An asparagine flanked by hydrophobic residues marked this site on thioredoxin from Mycobacteriaceae, where helices met the edge of a β-sheet. A nanobody against it was edited in successive trials, each built on the current lead. All structures and effects on binding were computed, and none was tested by experiment.

Target sequence: MTTQDITAERFNETIINNEIVLVDFWASWCGPCRAFAPTFAASSEKHPDVVHAKVDTEAEQQLAAAADIRSIPTLMAFKKGKLVFNQAGALPPAALEELVQKVKEFDIDAAMAEQENGQPE

Starting nanobody, numbered sequentially along the chain: QVQLVESGGGLVQPGGSLRLSCVDSRSSSTYFLSNWYRQAPGKERELVAALINGIGTSYADSVKGRFTISRDNAKNTVYLQMRDLKPEDTAVYYCNLHSSGSSLGDPWGQGTQVTVSS

Structure prediction before any mutation:
Amino acid sequence: MTTQDITAERFNETIINNEIVLVDFWASWCGPCRAFAPTFAASSEKHPDVVHAKVDTEAEQQLAAAADIRSIPTLMAFKKGKLVFNQAGALPPAALEELVQKVKEFDIDAAMAEQENGQPE
Amino acid sequence: QVQLVESGGGLVQPGGSLRLSCVDSRSSSTYFLSNWYRQAPGKERELVAALINGIGTSYADSVKGRFTISRDNAKNTVYLQMRDLKPEDTAVYYCNLHSSGSSLGDPWGQGTQVTVSS
């Protein structure tokens, strides 16, 4: 499984139809985004059961604005449509692998009722 | 601080209609993602409808064409219009919202019971 470039029109469908979706918000002018791309791609090959989506923020400016993307790269993770991870910045390969494992184990029904955030487990 | 209040559920005959409401009592919410889920007894919570504000909507195959999600931004309210209800739709329905400035989605509310029986 390789990464998928998605548009705003496909974003909702992607999240609703797949159990786990990772989203890399990026742009071609962004050096750190280009440096992260191989790490994200390797993860997509290792985890074919996890959708690895890429959103080009220059092409999808309305979606990026709706998602309040203020810096790139930004990585989001969704489980059954619920946003369970949202951080600006790239992850090293080991951290991305840890994220994937934590999302696979996350129980969305037990999400905490913390004021600021829901958190995995 | 986060208070999601689902309402509009009830007992309805097959083929009937209901409109569920989800009100967030916080005063300043612009939402990126607004979702409706349902959970039948003994089953996992499943996503049935999703709306990205200003972008579009999507639905699970089991409800496509019968359920419509919408949002009234002035009232900070998300609706789920359900038509042609079937016994299989019986569940507790939950909304879950994600504000544009928030890093994670909201905690679950108490939900609203929908019961479809003849």
């Amino acid at each position: 499984m390789t990464t998928q470039d998605i548009t705003a029109e496909r974003f909702n469908e992607t999240i609703i139809n797949n159990e786990i979706v990772l989203v890399d918000f990026w742009a071609s002018w962004c050096g750190p985004c280009r440096a992260f791309a191989p790490t994200f791609a390797a993860s997509s090959e290792k985890h074919p059961d996890v959708v690895h989506a890429k959103v080009d923020t220059e092409a999808e400016q309305q979606l990026a604005a709706a998602a309040d993307i203020r810096s790139i790269p930004t990585l989001m993770a969704f489980k059954k449509g619920k946003l369970v991870f949202n951080q600006a910045g790239a992850l090293p390969p080991a951290a991305l692998e840890e994220l994937v494992q934590k999302v696979k184990e996350f129980d969305i029904d037990a999400a905490m009722a913390e004021q600021e955030n829901g958190q995995p487990e | 601080q986060v208070q999601l209040v689902e309402s509009g559920g009830g007992l309805v005959q097959p083929g009937g209609s209901l409109r569920l409401s989800c009100v967030d009592s916080r005063s300043s919410s612009t939402y990126f993602l607004s979702n409706w889920y349902r959970q039948a007894p003994g089953k996992e919570r499943e996503l049935v409808a999703a709306l990205i504000n200003g972008i579009g909507t999507s639905y699970a195959d089991s409800v496509k064409g019968r359920f419509t999600i919408s949002r009234d931004n002035a009232k900070n309210t998300v609706y789920l219009q359900m038509r042609d209800l079937k016994p299989e739709d019986t569940a507790v329905y939950y909304c879950n919202l994600h504000s544009s400035g928030s890093s994670l989605g909201d905690p679950w509310g108490q939900g609203t019971q929908v019961t479809v029986s003849s």

In the starting model, the binder's CDR1 placed F32 against target F11, A66, A67 and M76, and L33 against target F78. CDR2 lay along the helix carrying that asparagine, N12, while CDR3 made backbone hydrogen bonds to target K82 and L83. Framework residues E44 and R45 formed salt bridges with target K80 and D109, respectively.

## Trial 1: S58G

S58G in CDR2 was predicted to bind better and became the current lead. The serine had rested against target N12 and I16. Glycine only grazed them, while binder A50 gained contact with I16. Removing the side chain probably let this face of the nanobody settle against the helix.

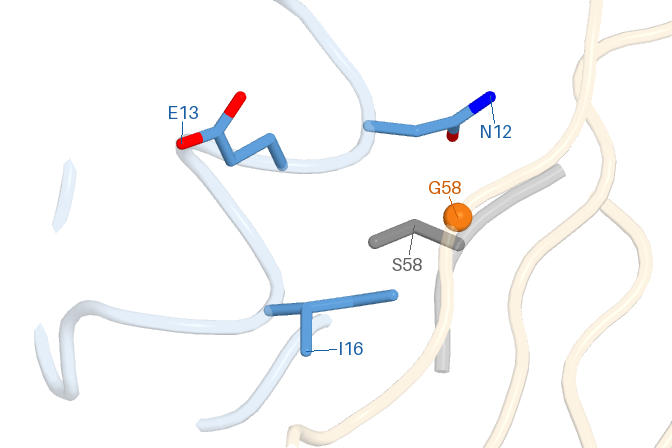
S58G beside target N12, E13 and I16, with the old side chain gray, the new residue orange and target residues blue. The close-ups each come from a single predicted structure, whose polar contacts are dashed; a bond that most other predictions lack is treated as absent in the text.

## Trial 2: G101I

G101I in CDR3 underperformed in silico and was dropped. Neither residue held a steady contact with the target, but binder F32 lost its packing against target M76. A branched residue may have restricted the loop without offering anything in return.

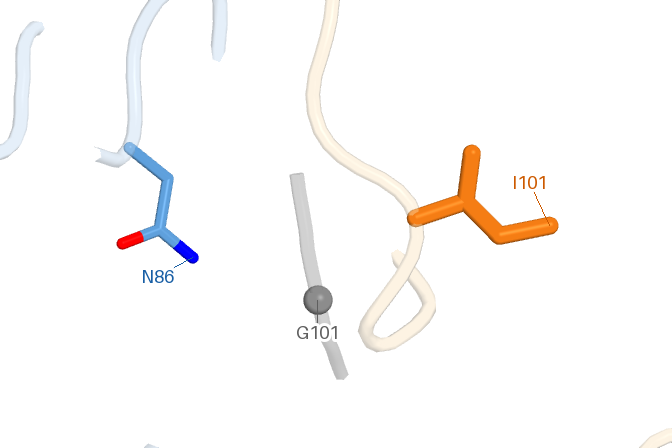
G101I shown with target N86.

## Trial 3: I55H

The predicted effect of I55H in CDR2 was negative, so isoleucine stayed. It had touched target A8, Q62 and L63, whereas histidine kept only Q62. Binder L33 also lost target I15, and new contacts from binder F32 and Y37 did not compensate. An aliphatic side chain seemed better suited to spanning these helices than a polar ring.

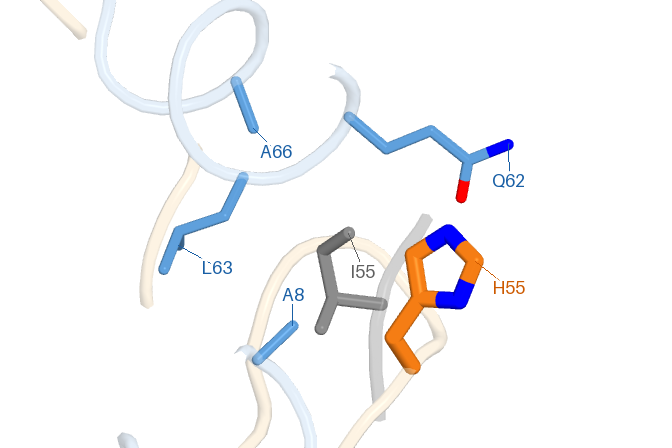
I55H with target A8, Q62, L63 and A66.

## Trial 4: G58S and S102T

The reversion G58S, paired with S102T in CDR3, was expected to hurt, and neither was kept. Serine again pressed on target N12, and binder A50 lost target I16. T102 only brushed target L83 and N86, much as S102 had brushed N86. The reversal of the first trial pointed to position 58, although a cost from threonine could not be excluded.

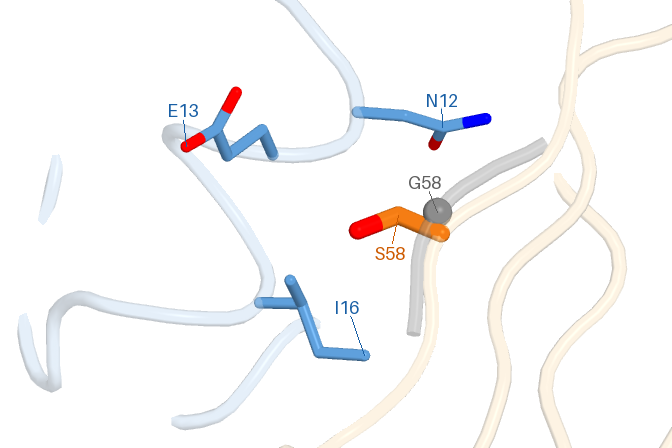
G58S with target N12, E13 and I16.

## Trial 5: L33E

L33E in CDR1 was predicted to bind far worse and was discarded. Leucine had packed against target I15 and F78, while glutamate made only glancing contacts with target F78, G81, K82 and L83. Binder F32 and I52 also lost target M76 and L63, respectively. The likely cost was a charge placed in a hydrophobic patch without a salt bridge to offset it.

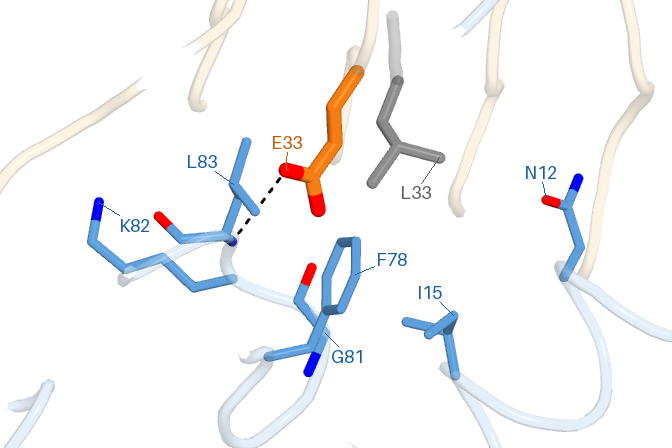
L33E among target I15, F78, G81, K82 and L83.

## Trial 6: D106E

D106E in CDR3 left predicted binding essentially unchanged, and the current lead kept aspartate. Both residues hydrogen-bonded to target K82 through their own backbone, which plausibly made the length of the acidic side chain unimportant.

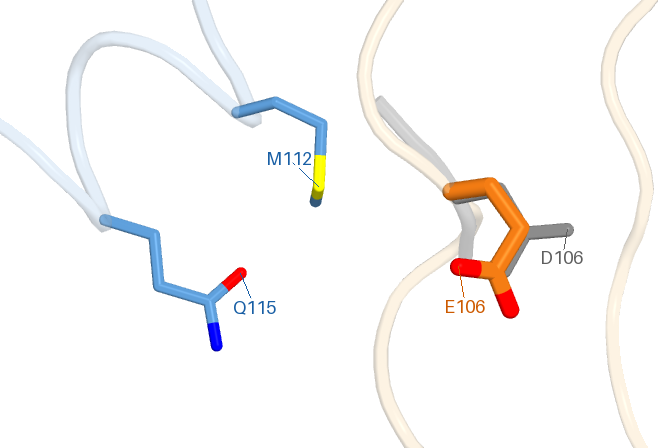
D106E shown with target M112 and Q115.

## Trial 7: G58R

G58R underperformed severely in silico and was rejected. Glycine had lightly touched target N12 and I16, but with arginine the complex could not be modeled reliably, leaving no new contacts to interpret. The order of glycine, then serine, then arginine suggested very little room here.

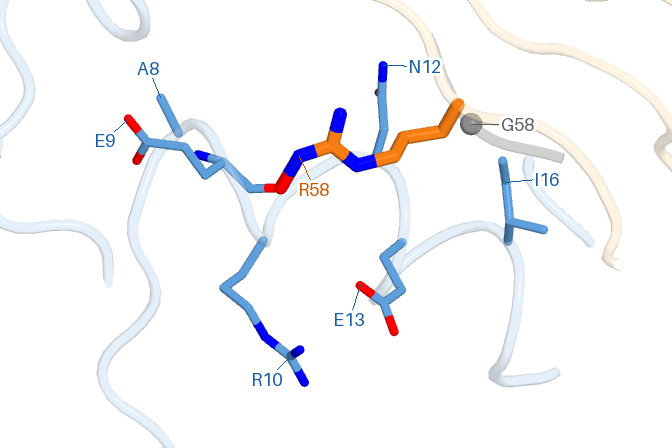
G58R with target A8, E9, R10, N12, E13 and I16.

## Trial 8: N53M and L104Y

Together, N53M in CDR2 and L104Y in CDR3 had a negative predicted effect, and both were dropped. Position 53 skimmed target A66 before and after. Leucine had reached target V84 and F106, whereas tyrosine kept only V84, and binder H98 lost target K82. Reduced CDR3 packing was a possible cause, but the edits were not separated.

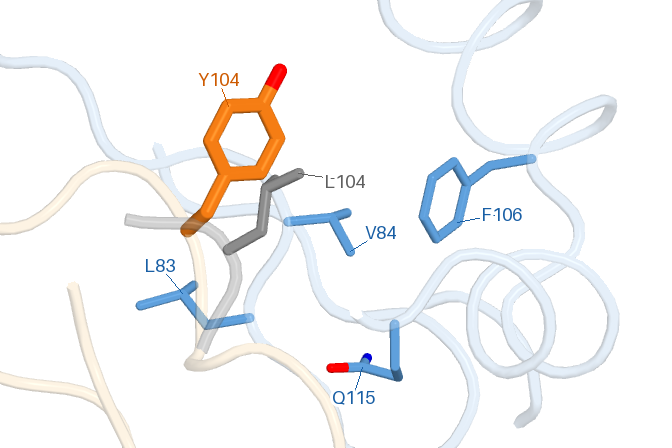
L104Y with target L83, V84, F106 and Q115.

## Trial 9: L33S and L104F

The design carrying L33S and L104F was predicted to bind worse, so the current lead stood. Phenylalanine preserved the contacts of position 104 with target V84 and F106. Serine gave up target I15 and F78, and binder F32 again lost target M76. The resemblance to L33E suggested that position 33 needed hydrophobic bulk, though L104F may have contributed.

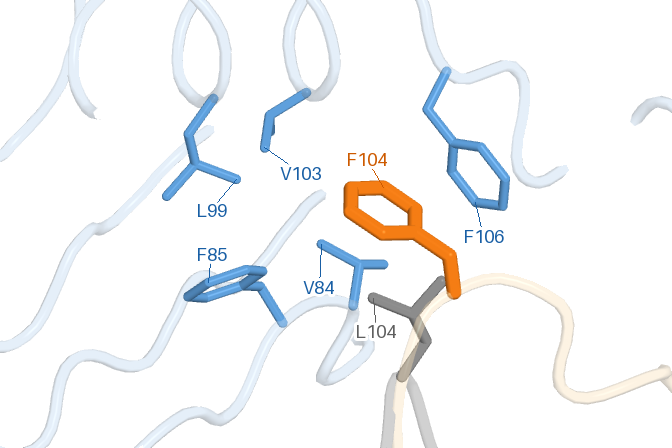
L104F with target V84, F85 and F106, the old binder laid onto the new pose.

## Trial 10: I52T

I52T in CDR2 outperformed the current lead in silico and replaced it. Isoleucine had lain against target F11, N12 and L63. Threonine kept F11, gave up L63 and formed a hydrogen bond to N12. With both a methyl and a hydroxyl group, it appeared to suit this boundary between an aromatic ring and a polar amide.

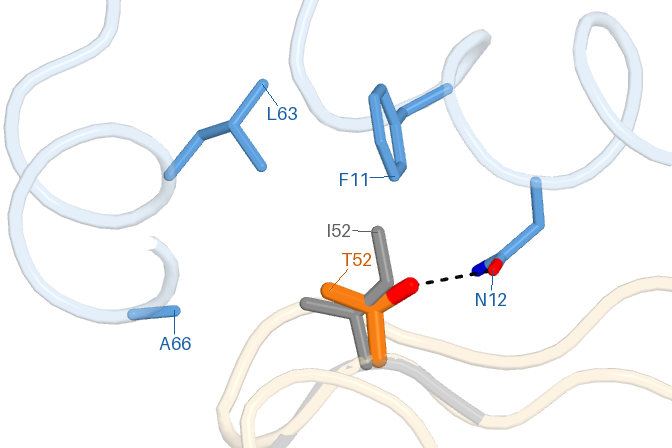
I52T with target F11, N12, L63 and A66.

## Trial 11: A50W and S103A

A50W in CDR2 with S103A in CDR3 was expected to hurt greatly, and the pair was discarded. A50 had sat against target I16, while S103 had made only marginal contact with target L83 and N86. The edited nanobody had no dependable placement on the target. Crowding by tryptophan was the more plausible explanation, although no variant isolated it.

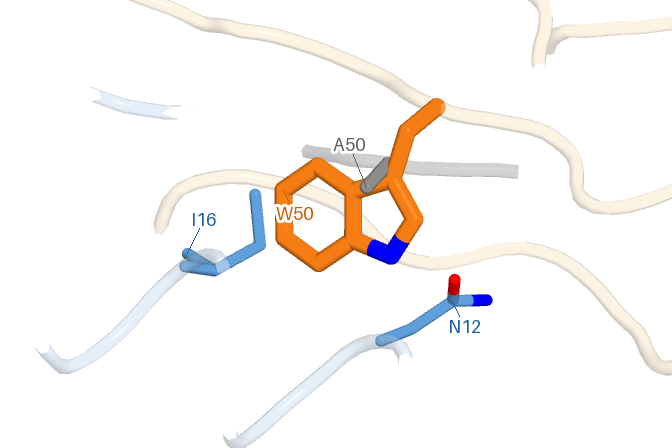
A50W with target N12 and I16.

## Trial 12: Y59F

The predicted effect of Y59F in CDR2 was about neutral, and tyrosine was retained. Either ring lay at the fringe of target I16, so the hydroxyl probably contributed little to the interface.

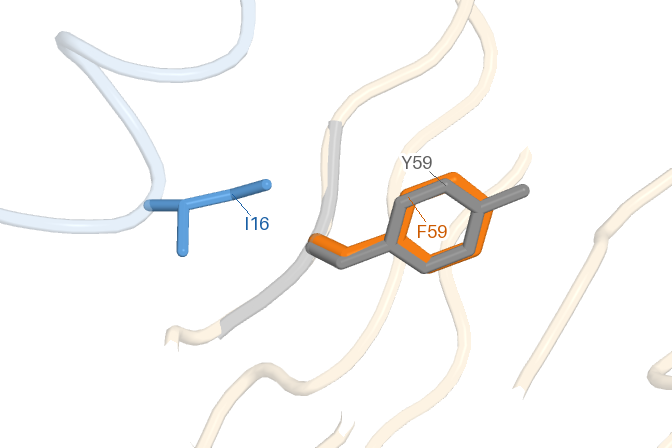
Y59F beside target I16.

## Trial 13: G56A

G56A in CDR2 had a strongly negative predicted effect and was not kept. The backbone hydrogen bond to target N12 survived, alanine added contact with target E9, and binder F32, Y37 and A50 gained contacts too. These changes did not explain the result. The loop may have required a backbone shape that glycine adopts more easily.

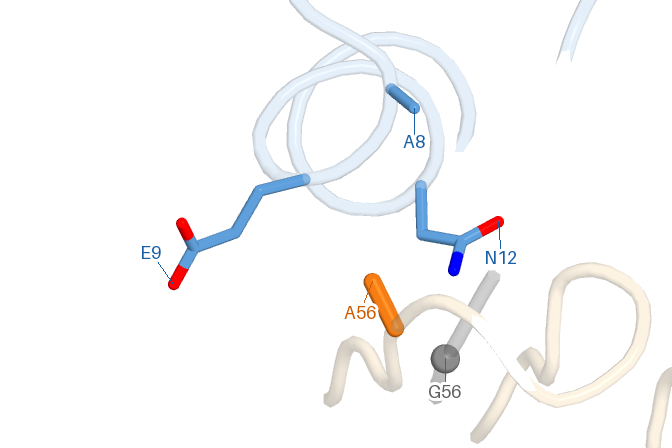
G56A with target A8, E9 and N12.

## Trial 14: F32L and H98Q

Combining F32L in CDR1 with H98Q in CDR3 gave a design that underperformed in silico and was set aside. Leucine retained target A66 and A67 but lost phenylalanine's reach to F11, M76 and F78. Glutamine kept histidine's contact with target L83, adding a hydrogen bond to its backbone and packing against target K82. Binder S100 gained contacts, while binder N96 lost its hydrogen bond to K82. Losing the aromatic ring may have outweighed the gains, but neither edit was tried alone.

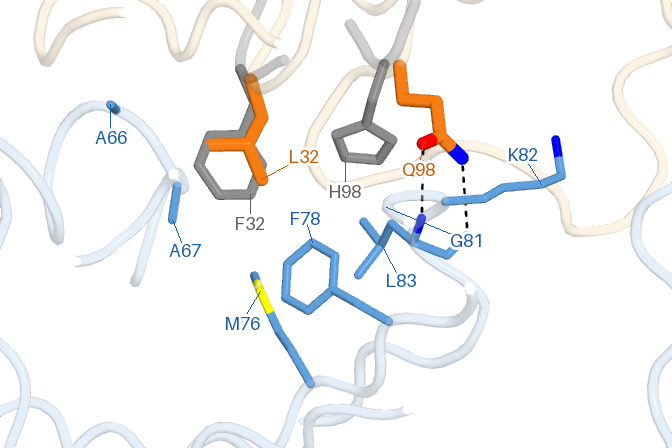
F32L and H98Q with target A66, A67, M76, F78, K82 and L83.

## Trial 15: L33M and H98I

L33M and H98I together were expected to help, and both entered the current lead. Methionine kept leucine's contact with target F78 and extended to target F11, while isoleucine took over from histidine against target L83. Binder Y37 and S100 gained hydrogen bonds to the backbones of target G81 and A66, respectively. A flexible nonpolar chain plausibly suited the aromatic pair, and an aliphatic one the target leucine, but the gain could not be assigned to either edit.

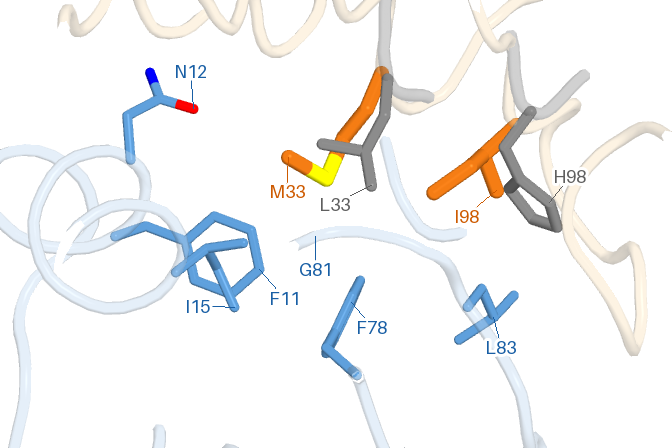
L33M and H98I with target F11, I15, F78, G81 and L83.

## Trial 16: G56S

With G56S, the nanobody was predicted to bind worse, and glycine stayed. Serine preserved the backbone hydrogen bond to target N12 and added side-chain bonds to N12 and the backbone of target A8. Binder F32 exchanged target F78 for L63. As with alanine, extra contacts came with a poorer outcome, suggesting a backbone preference for glycine.

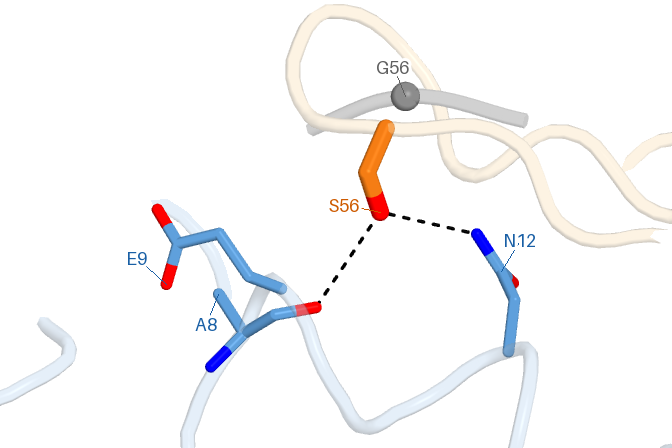
G56S with target A8, E9 and N12.

## The resulting design and the target's preferences

The best design carried L33M, I52T, S58G and H98I. It was predicted to bind far better than the starting nanobody, and its interface was modeled with confidence.

Final sequence: QVQLVESGGGLVQPGGSLRLSCVDSRSSSTYFMSNWYRQAPGKERELVAALTNGIGTGYADSVKGRFTISRDNAKNTVYLQMRDLKPEDTAVYYCNLISSGSSLGDPWGQGTQVTVSS

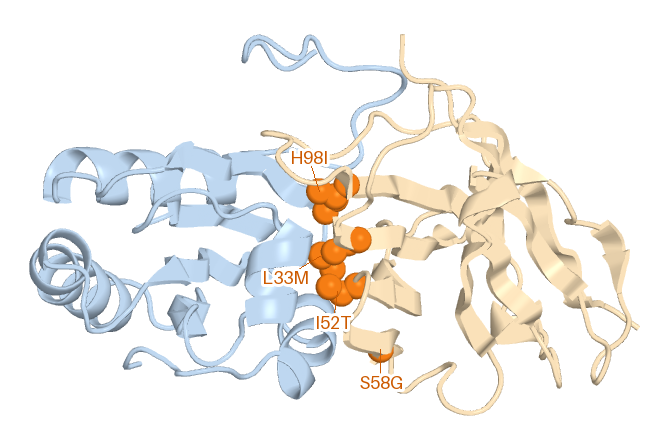
The whole final complex, with the target pale blue, the binder pale orange and side chains that differ from the start as orange spheres.

The predictions favored a hydrophobic center, with binder F32 and M33 covering target F11 and F78, and binder I98 against target L83. Support for these particular residues came from paired edits. Along the helices, they favored threonine at binder position 52 to hydrogen-bond with target N12, isoleucine at 55, glycine at 56 and 58, and probably a small residue at 50 facing target I16.

Around that center, the models retained hydrogen bonds from binder N35, Y37, G105 and D106 to the target stretch from K80 to L83, along with the salt bridges of binder E44 and R45. Conservative edits at binder positions 59 and 106 made little predicted difference, and aromatic residues at 104 appeared only in pairs that underperformed.

The predictions disfavored bulk opposite target N12 and I16, charged or small polar residues at binder position 33, histidine at 55, isoleucine at 101, and even a small side chain at 56, including one that added hydrogen bonds.